# Mutating a nanobody against an Enterococcus PTS EIIA domain

The starting design was a 125-residue nanobody directed at a PTS EIIA type-2 domain-containing protein from Enterococcus. All structures and changes in binding were predicted by computation, and none was confirmed experimentally.

Target sequence: MELISKELIDLNQSCSSKQEVFEQAAAIAFQHGRITDQEKVVEGLFQREAQTSTGMIDGFAIPHTQNEAVKVPSIIILRNAADIEWETMDDSNVRFVLAILIPKQAENNLHLKILSAISRKLMDERYRKFLLAAESRTEVVDLLEGIS

Starting nanobody, numbered sequentially along the chain: QVQLVESGGGSVQAGGSLRLSCAASGRTSNIQAMAWFRQAPGKERENVAVIDLRSNTTYYAESVKGRFTISRDNAKNTVYLQMNSLKPEDTAVYYCAAARWLSWGGQPILMPFYWGQGTQVTVSS

Folding the sequences together gives this model.
Amino acid sequence: MELISKELIDLNQSCSSKQEVFEQAAAIAFQHGRITDQEKVVEGLFQREAQTSTGMIDGFAIPHTQNEAVKVPSIIILRNAADIEWETMDDSNVRFVLAILIPKQAENNLHLKILSAISRKLMDERYRKFLLAAESRTEVVDLLEGIS
Amino acid sequence: QVQLVESGGGSVQAGGSLRLSCAASGRTSNIQAMAWFRQAPGKERENVAVIDLRSNTTYYAESVKGRFTISRDNAKNTVYLQMNSLKPEDTAVYYCAAARWLSWGGQPILMPFYWGQGTQVTVSS
Repeated sequence: MELISKELIDLNQSCSSKQEVFEQAAAIAFQHGRITDQEKVVEGLFQREAQTSTGMIDGFAIPHTQNEAVKVPSIIILRNAADIEWETMDDSNVRFVLAILIPKQAENNLHLKILSAISRKLMDERYRKFLLAAESRTEVVDLLEGIS
Repeated sequence: QVQLVESGGGSVQAGGSLRLSCAASGRTSNIQAMAWFRQAPGKERENVAVIDLRSNTTYYAESVKGRFTISRDNAKNTVYLQMNSLKPEDTAVYYCAAARWLSWGGQPILMPFYWGQGTQVTVSS
């Protein structure tokens, strides 16, 4: 199973809160066999978020959890139609979410490698603009190529 | 918001030195680290040096360790990159960045959230 795939991408979400975003991310992951327990994944995402916000800049957030309920490393990608209130580095609200789900028994530093790779892409304003404007899930997969 | 203005770029012969400056202004209270990045034509932007603003701890890419020094002037909200023993491979646009740390299970990741306009450094053979 690939870390990033079209089945894990929804570009037309209408969530109204961080809670709904985490629930939708877990539901997608569950539907596609990536996790065994939606409530544990949502709880893990909130527990990590409570340490420090994962809101970035320009409407992006990268919530993440290393969790016993995760079977396969997965990135769940949600683009929301409306702004979601989220504490961010630049005081923007969130529209684009990359939820990173890592098994508890993953190899050392896999979670850091994935987070670093995503962060490198998101440092580039061009990639952020392309992701926000993407018209297909295939486009999103192509833009994120190289994240392993 | 934060504005970052770089200066000090230019052309120099291999073995020479340059000193870059980055002046930060605006809402600077949320900045945890200042960093220099560089981007050569056709390549990805790469981190060169970081200074943590609480501890003054510095970090360097292996390719510049021992040749480059990052420092700061707290009174002026200014960060410097002293570049010695320059090589043609150091040719790039150099960017100042304001960043914070993102931690997940120990080892922190530098997360830039504002960038300067960049200053060109060219090192001739």

The nanobody sat mainly on its CDR3 loop. Its Trp104 lay among target His64, Thr65, Gln66, Ile100, Ile102, His111 and Leu115, while its Ile109, Met111 and Pro112 ran along the target's helical stretch from Leu112 to Met123. Binder Arg100 and Phe113 met target loops, framework Phe37 and Trp115 rested on target Met123, and CDR1 Arg27 formed a salt bridge with target Asp91.

Each mutant was compared with the reference, the best design up to that point.

## S103L

Ser103 in CDR3 made a backbone hydrogen bond to target Arg48. With leucine there, predicted affinity fell, and the starting design remained the reference. The mutant could not be placed reliably, so its contacts offered no explanation.

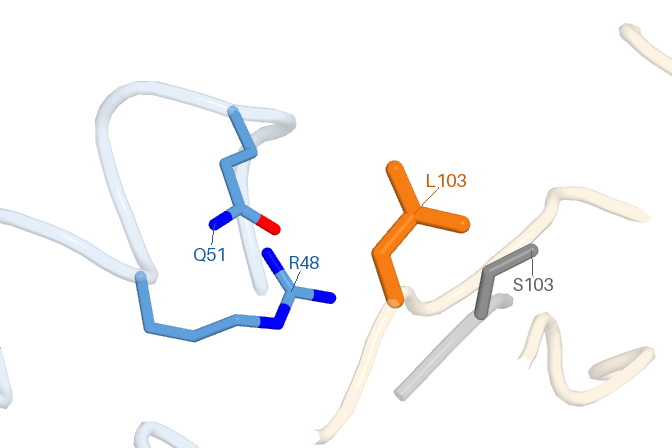
S103L near target Arg48 and Gln51, with the old side chain gray, the new one orange and target residues blue. Throughout, dashed lines are the polar contacts of just the one model drawn; the text counts only contacts that most of the models share.

## G105D and M111F

In CDR3, Gly105 grazed target His111, and Met111 lay against target Met56, Met89 and Ser119. Scoring of the modelled double mutant placed it far above the reference, which it replaced.

Asp105 hydrogen-bonded to target His111, although binder Trp104 lost its backbone bond to that residue. Phe111 kept methionine's partners and also reached target Leu122 and Met123. A broad aromatic ring plausibly suited this largely nonpolar surface, but the two mutations shared the credit.

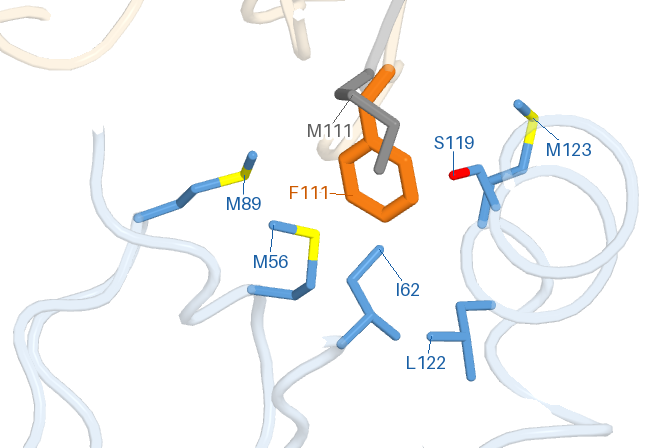
M111F among target Met56, Ile62, Met89, Ser119, Leu122 and Met123.

## N30K

Asn30 in CDR1 leaned on target Met89 and hydrogen-bonded to its backbone. According to the prediction, the lysine mutant bound better, and it became the reference.

Lys30 still touched target Met89, bonded instead to the Thr88 backbone, and added a salt bridge to Asp91. A long, positive side chain probably complemented this acidic loop.

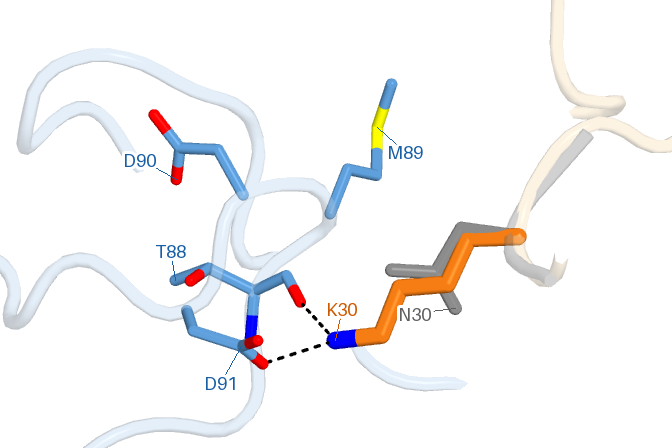
N30K beside target Thr88, Met89, Asp90 and Asp91.

## L102F

Leu102 in CDR3 touched target Leu115. Predicted binding after L102F was far weaker, and leucine stayed. No dependable pose emerged. The rigid ring may have been the wrong shape for the available space.

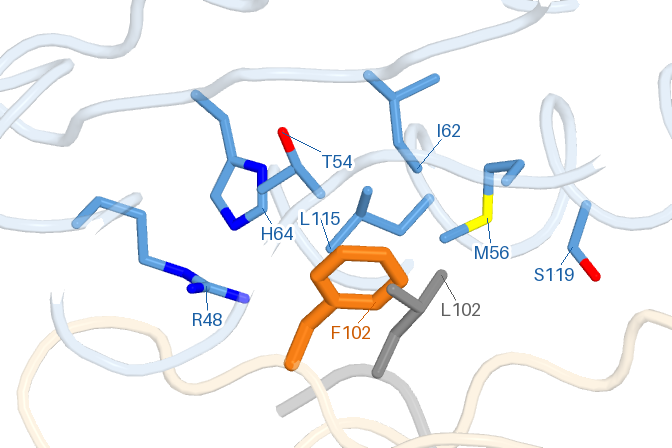
L102F with target Arg48, Thr54, Met56, Ile62, His64, Leu115 and Ser119.

## D105L

In the current reference, binder Asp105 only brushed target His111. The computed effect of D105L on binding was about neutral, so aspartate was kept. Leu105 settled against target Gln66 and His111, suggesting that this site could accept nonpolar packing in place of a charge.

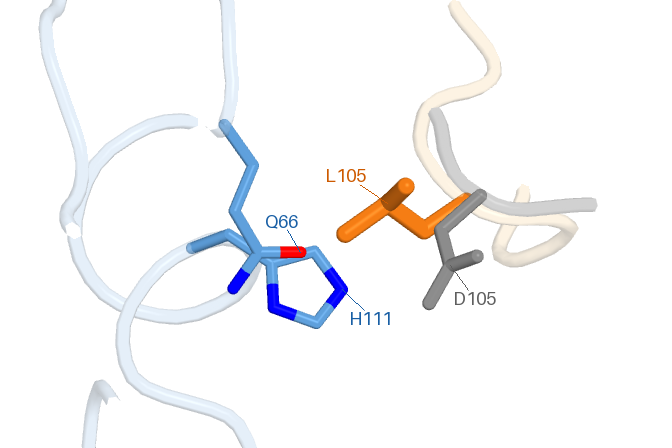
D105L next to target Gln66 and His111.

## R27W and F111G

Binder Arg27 paired with target Asp91, and binder Phe111 covered target Met56, Ser119 and Leu122. For this mutant, predicted affinity fell sharply, and both mutations were dropped.

Its position on the target was uncertain. Tryptophan cannot form a salt bridge and glycine has no side chain to pack, so either loss could have contributed.

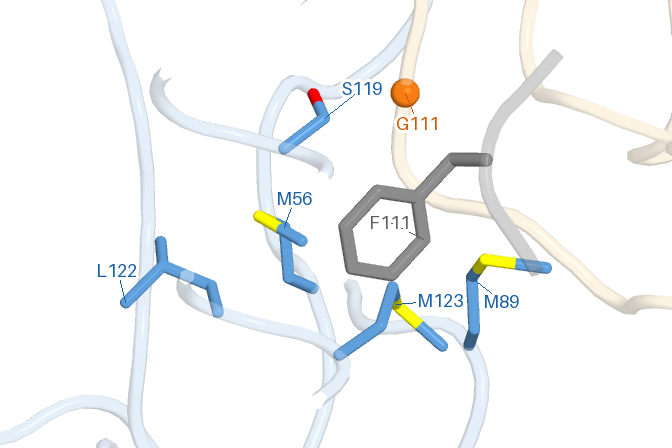
F111G with target Met56, Met89, Ser119, Leu122 and Met123.

## F113Y

Phe113 in CDR3 rested on target Ile57 and Met89. Computational scoring placed the tyrosine mutant roughly level with the reference, which was retained. Tyr113 kept the same partners, so the ring apparently did the work and the hydroxyl added little.

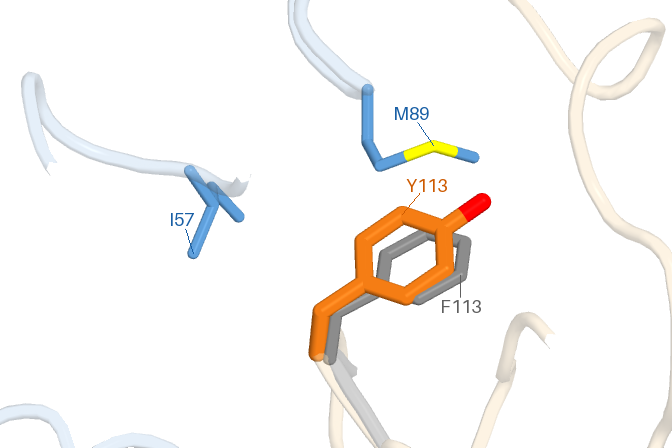
F113Y against target Ile57 and Met89.

## A99G

Ala99 in CDR3 had no consistent contact with the target. The glycine mutant was predicted to bind better and was carried forward.

Gly99 itself only skimmed target Met89, but other contacts shifted. Binder Leu110 gained a backbone hydrogen bond to target Ser119, and binder Phe111 exchanged target Leu122 for Ile62 and Leu115. Binder Ile109 left target Leu112. Removing a methyl group may have let the loop seat differently.

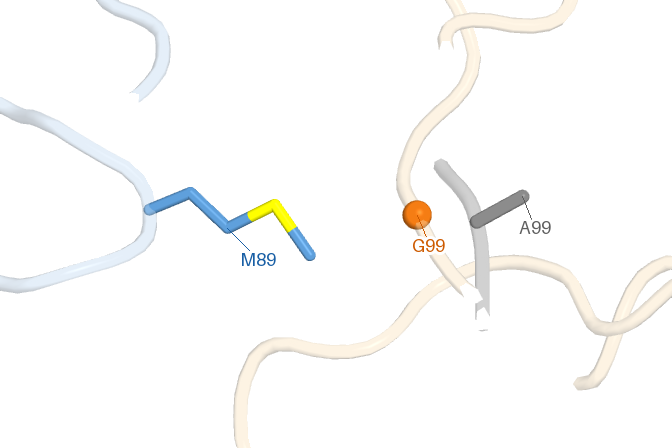
A99G near target Met89.

## F111S

Binder Phe111 now nestled among target Met56, Ile62, Leu115, Ile118 and Ser119. Modelled binding after F111S was much weaker, and the reference stood. No convincing complex was found; a small polar side chain would probably leave this hydrophobic pocket unfilled.

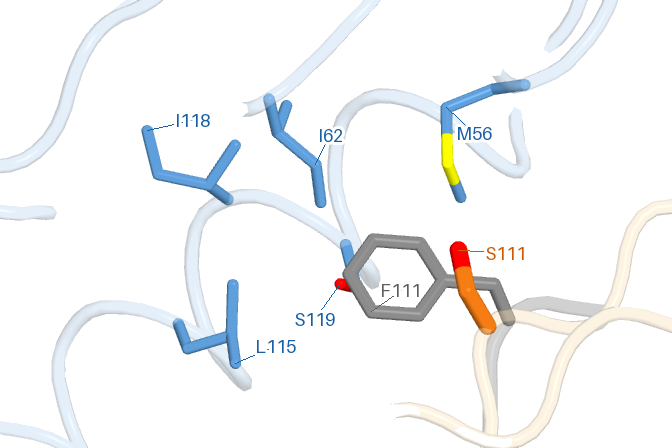
F111S amid target Met56, Ile62, Leu115, Ile118 and Ser119.

## Q107E and I109V

In CDR3, Gln107 contacted target Leu112, and Ile109 contacted target Leu115. The predicted effect of the pair on binding was favorable, making this mutant the reference.

Glu107 and Val109 kept those same partners, so the contacts did not explain the gain. The added negative charge, the smaller side chain or both could have mattered.

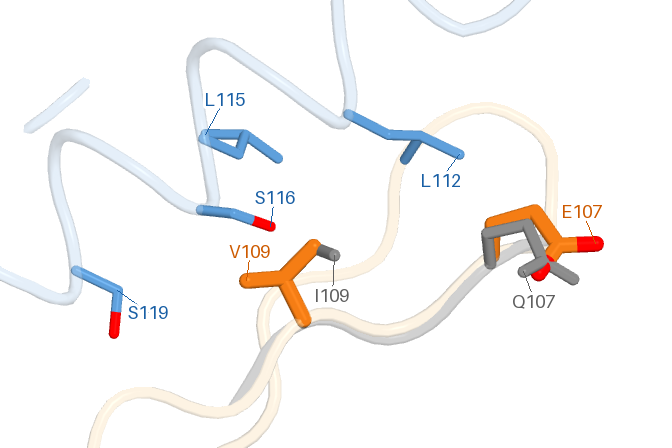
Q107E and I109V along target Leu112, Leu115, Ser116 and Ser119.

## E107K and V109L

Binder Glu107 and Val109 lay on target Leu112 and Leu115, respectively. With lysine and leucine in their places, computed affinity fell steeply, and neither was adopted.

Lys107 still met target Leu112, and Leu109 touched both Leu115 and Ser116. However, framework Trp115 lost a hydrogen bond to the backbone of target Met123. The reversed charge or extra bulk may have shifted the nanobody along the helix.

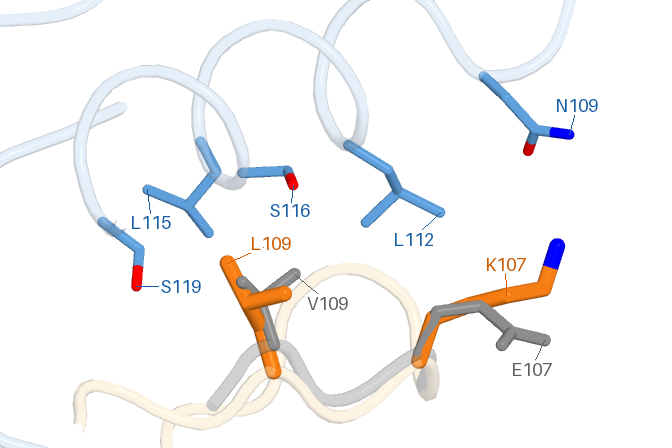
E107K and V109L with target Asn109, Leu112, Leu115, Ser116 and Ser119.

## S103A

Binder Ser103 still bonded through its backbone to target Arg48. Scoring of the alanine model placed it below the reference, so serine stayed.

The bond survived, and binder Trp104 even regained its backbone bond to target His111, leaving the decline unexplained by contacts. Since leucine had also fared worse, the serine hydroxyl may have helped shape the loop.

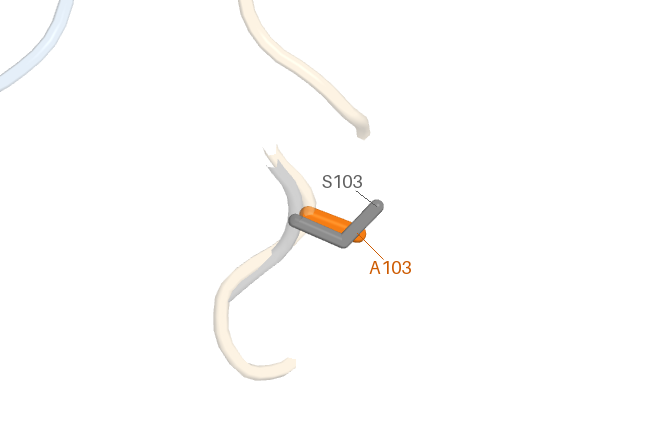
S103A, with no target residue close enough to be drawn.

## L102I and F111M

Binder Leu102 by now lay against target Thr54, Met56, Ile62 and His64, while binder Phe111 occupied its pocket around target Met56 and Ile118. According to the prediction, the double mutant bound far worse, and it was set aside.

Ile102 only grazed target Arg48 and His64, and Met111 made no lasting contact. Earlier branching at 102 and the missing ring at 111 may each have loosened the packing.

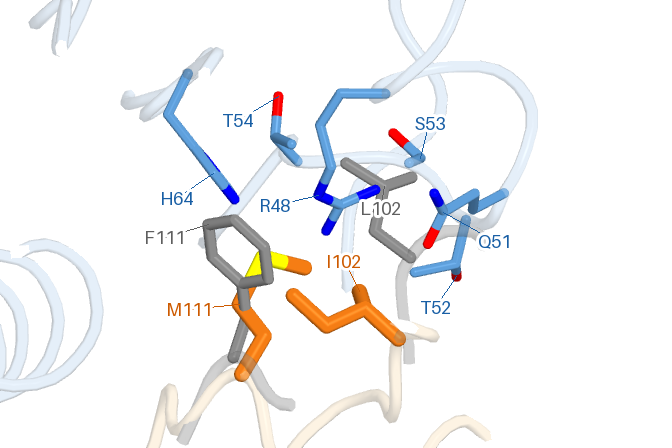
L102I and F111M near target Arg48, Gln51, Thr52, Ser53, Thr54 and His64, with the old binder laid onto the new pose.

## D105E and P112S

In CDR3, Asp105 hydrogen-bonded to target His111, and Pro112 sat on target Met123. Binding after both mutations was predicted to be far weaker, leaving the reference unchanged.

Glu105 touched target His111 without the hydrogen bond, though binder Trp104 recovered its own. Ser112 scarcely reached target Met123. Leucine had been tolerated at 105 earlier, which cast suspicion on the loss of proline's packing and rigidity, but neither mutation was tested alone.

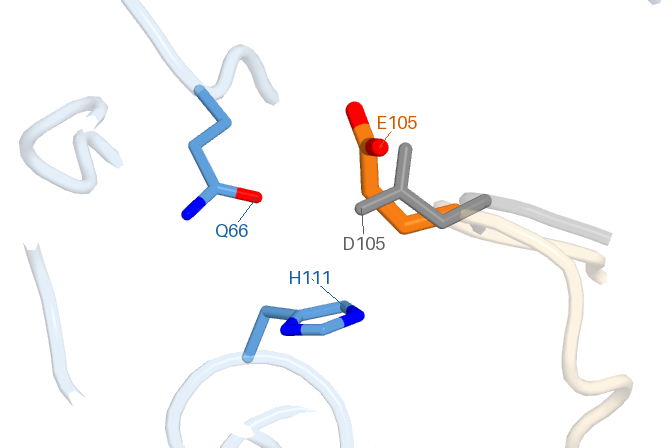
D105E beside target Gln66 and His111.

## F111P

Binder Phe111 packed between target Met56 and Ile62 and the helix bearing Leu115, Ile118 and Ser119. The modelled effect of proline on binding was strongly detrimental, and phenylalanine was kept. No trustworthy pose resulted. Proline is nonpolar, but was probably too short for the pocket and may have distorted the backbone.

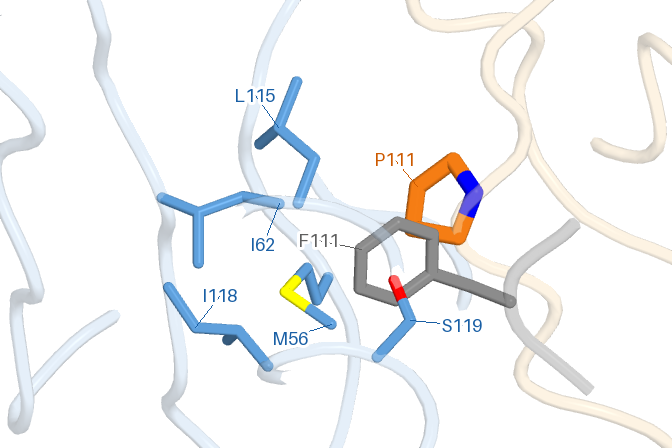
F111P among target Met56, Ile62, Leu115, Ile118 and Ser119.

## F111R

Binder Phe111 held the same mostly nonpolar contacts. For the arginine mutant, predicted affinity fell a long way, so the reference was retained. The complex could not be modelled with confidence. Arginine had ample length, but burying its charge here would probably be costly.

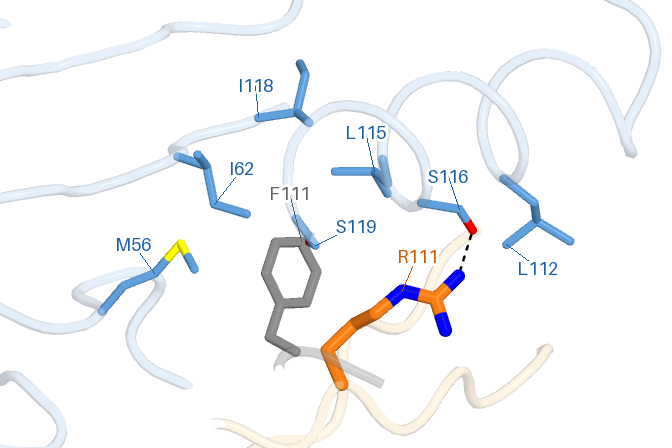
F111R with target Met56, Ile62, Leu112, Leu115, Ser116, Ile118 and Ser119.

## The resulting design

The best design carried N30K, A99G, G105D, Q107E, I109V and M111F. It was predicted to bind far better than the start, with a confidently modelled interface.

Final sequence: QVQLVESGGGSVQAGGSLRLSCAASGRTSKIQAMAWFRQAPGKERENVAVIDLRSNTTYYAESVKGRFTISRDNAKNTVYLQMNSLKPEDTAVYYCAAGRWLSWDGEPVLFPFYWGQGTQVTVSS

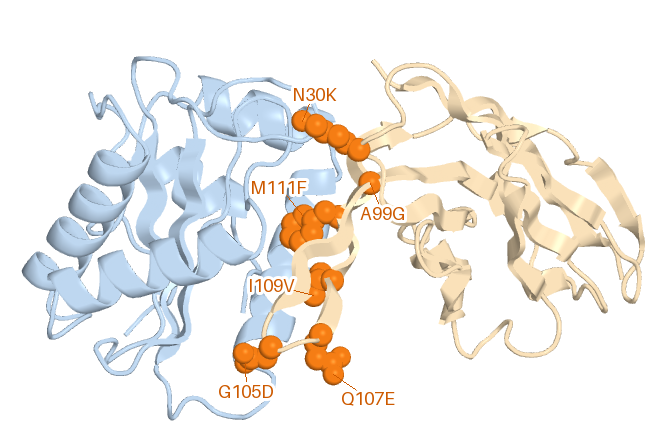
The whole final complex, with the target pale blue, the binder pale orange and side chains that differ from the start as orange spheres.

## What this target wants from a binder

The predictions favored a hydrophobic CDR3 core: phenylalanine at binder position 111 in the pocket around target Met56, Ile62, Leu115 and Ile118, with leucine at 102 nearby. Binder Trp104 made broad contacts but was never varied. Binder position 113 accepted phenylalanine or tyrosine, and the best design kept Pro112 against target Met123.

Around this core, they favored positive CDR1 residues facing target Asp91, as with Lys30 alongside Arg27. Within CDR3, they favored glycine at 99, serine at 103, and Glu107 together with Val109, while 105 accepted aspartate or leucine.

They argued against serine, proline or arginine at binder position 111, phenylalanine at 102, and leucine or alanine at 103. The pairs R27W with F111G, L102I with F111M, E107K with V109L, and D105E with P112S were also strongly disfavored.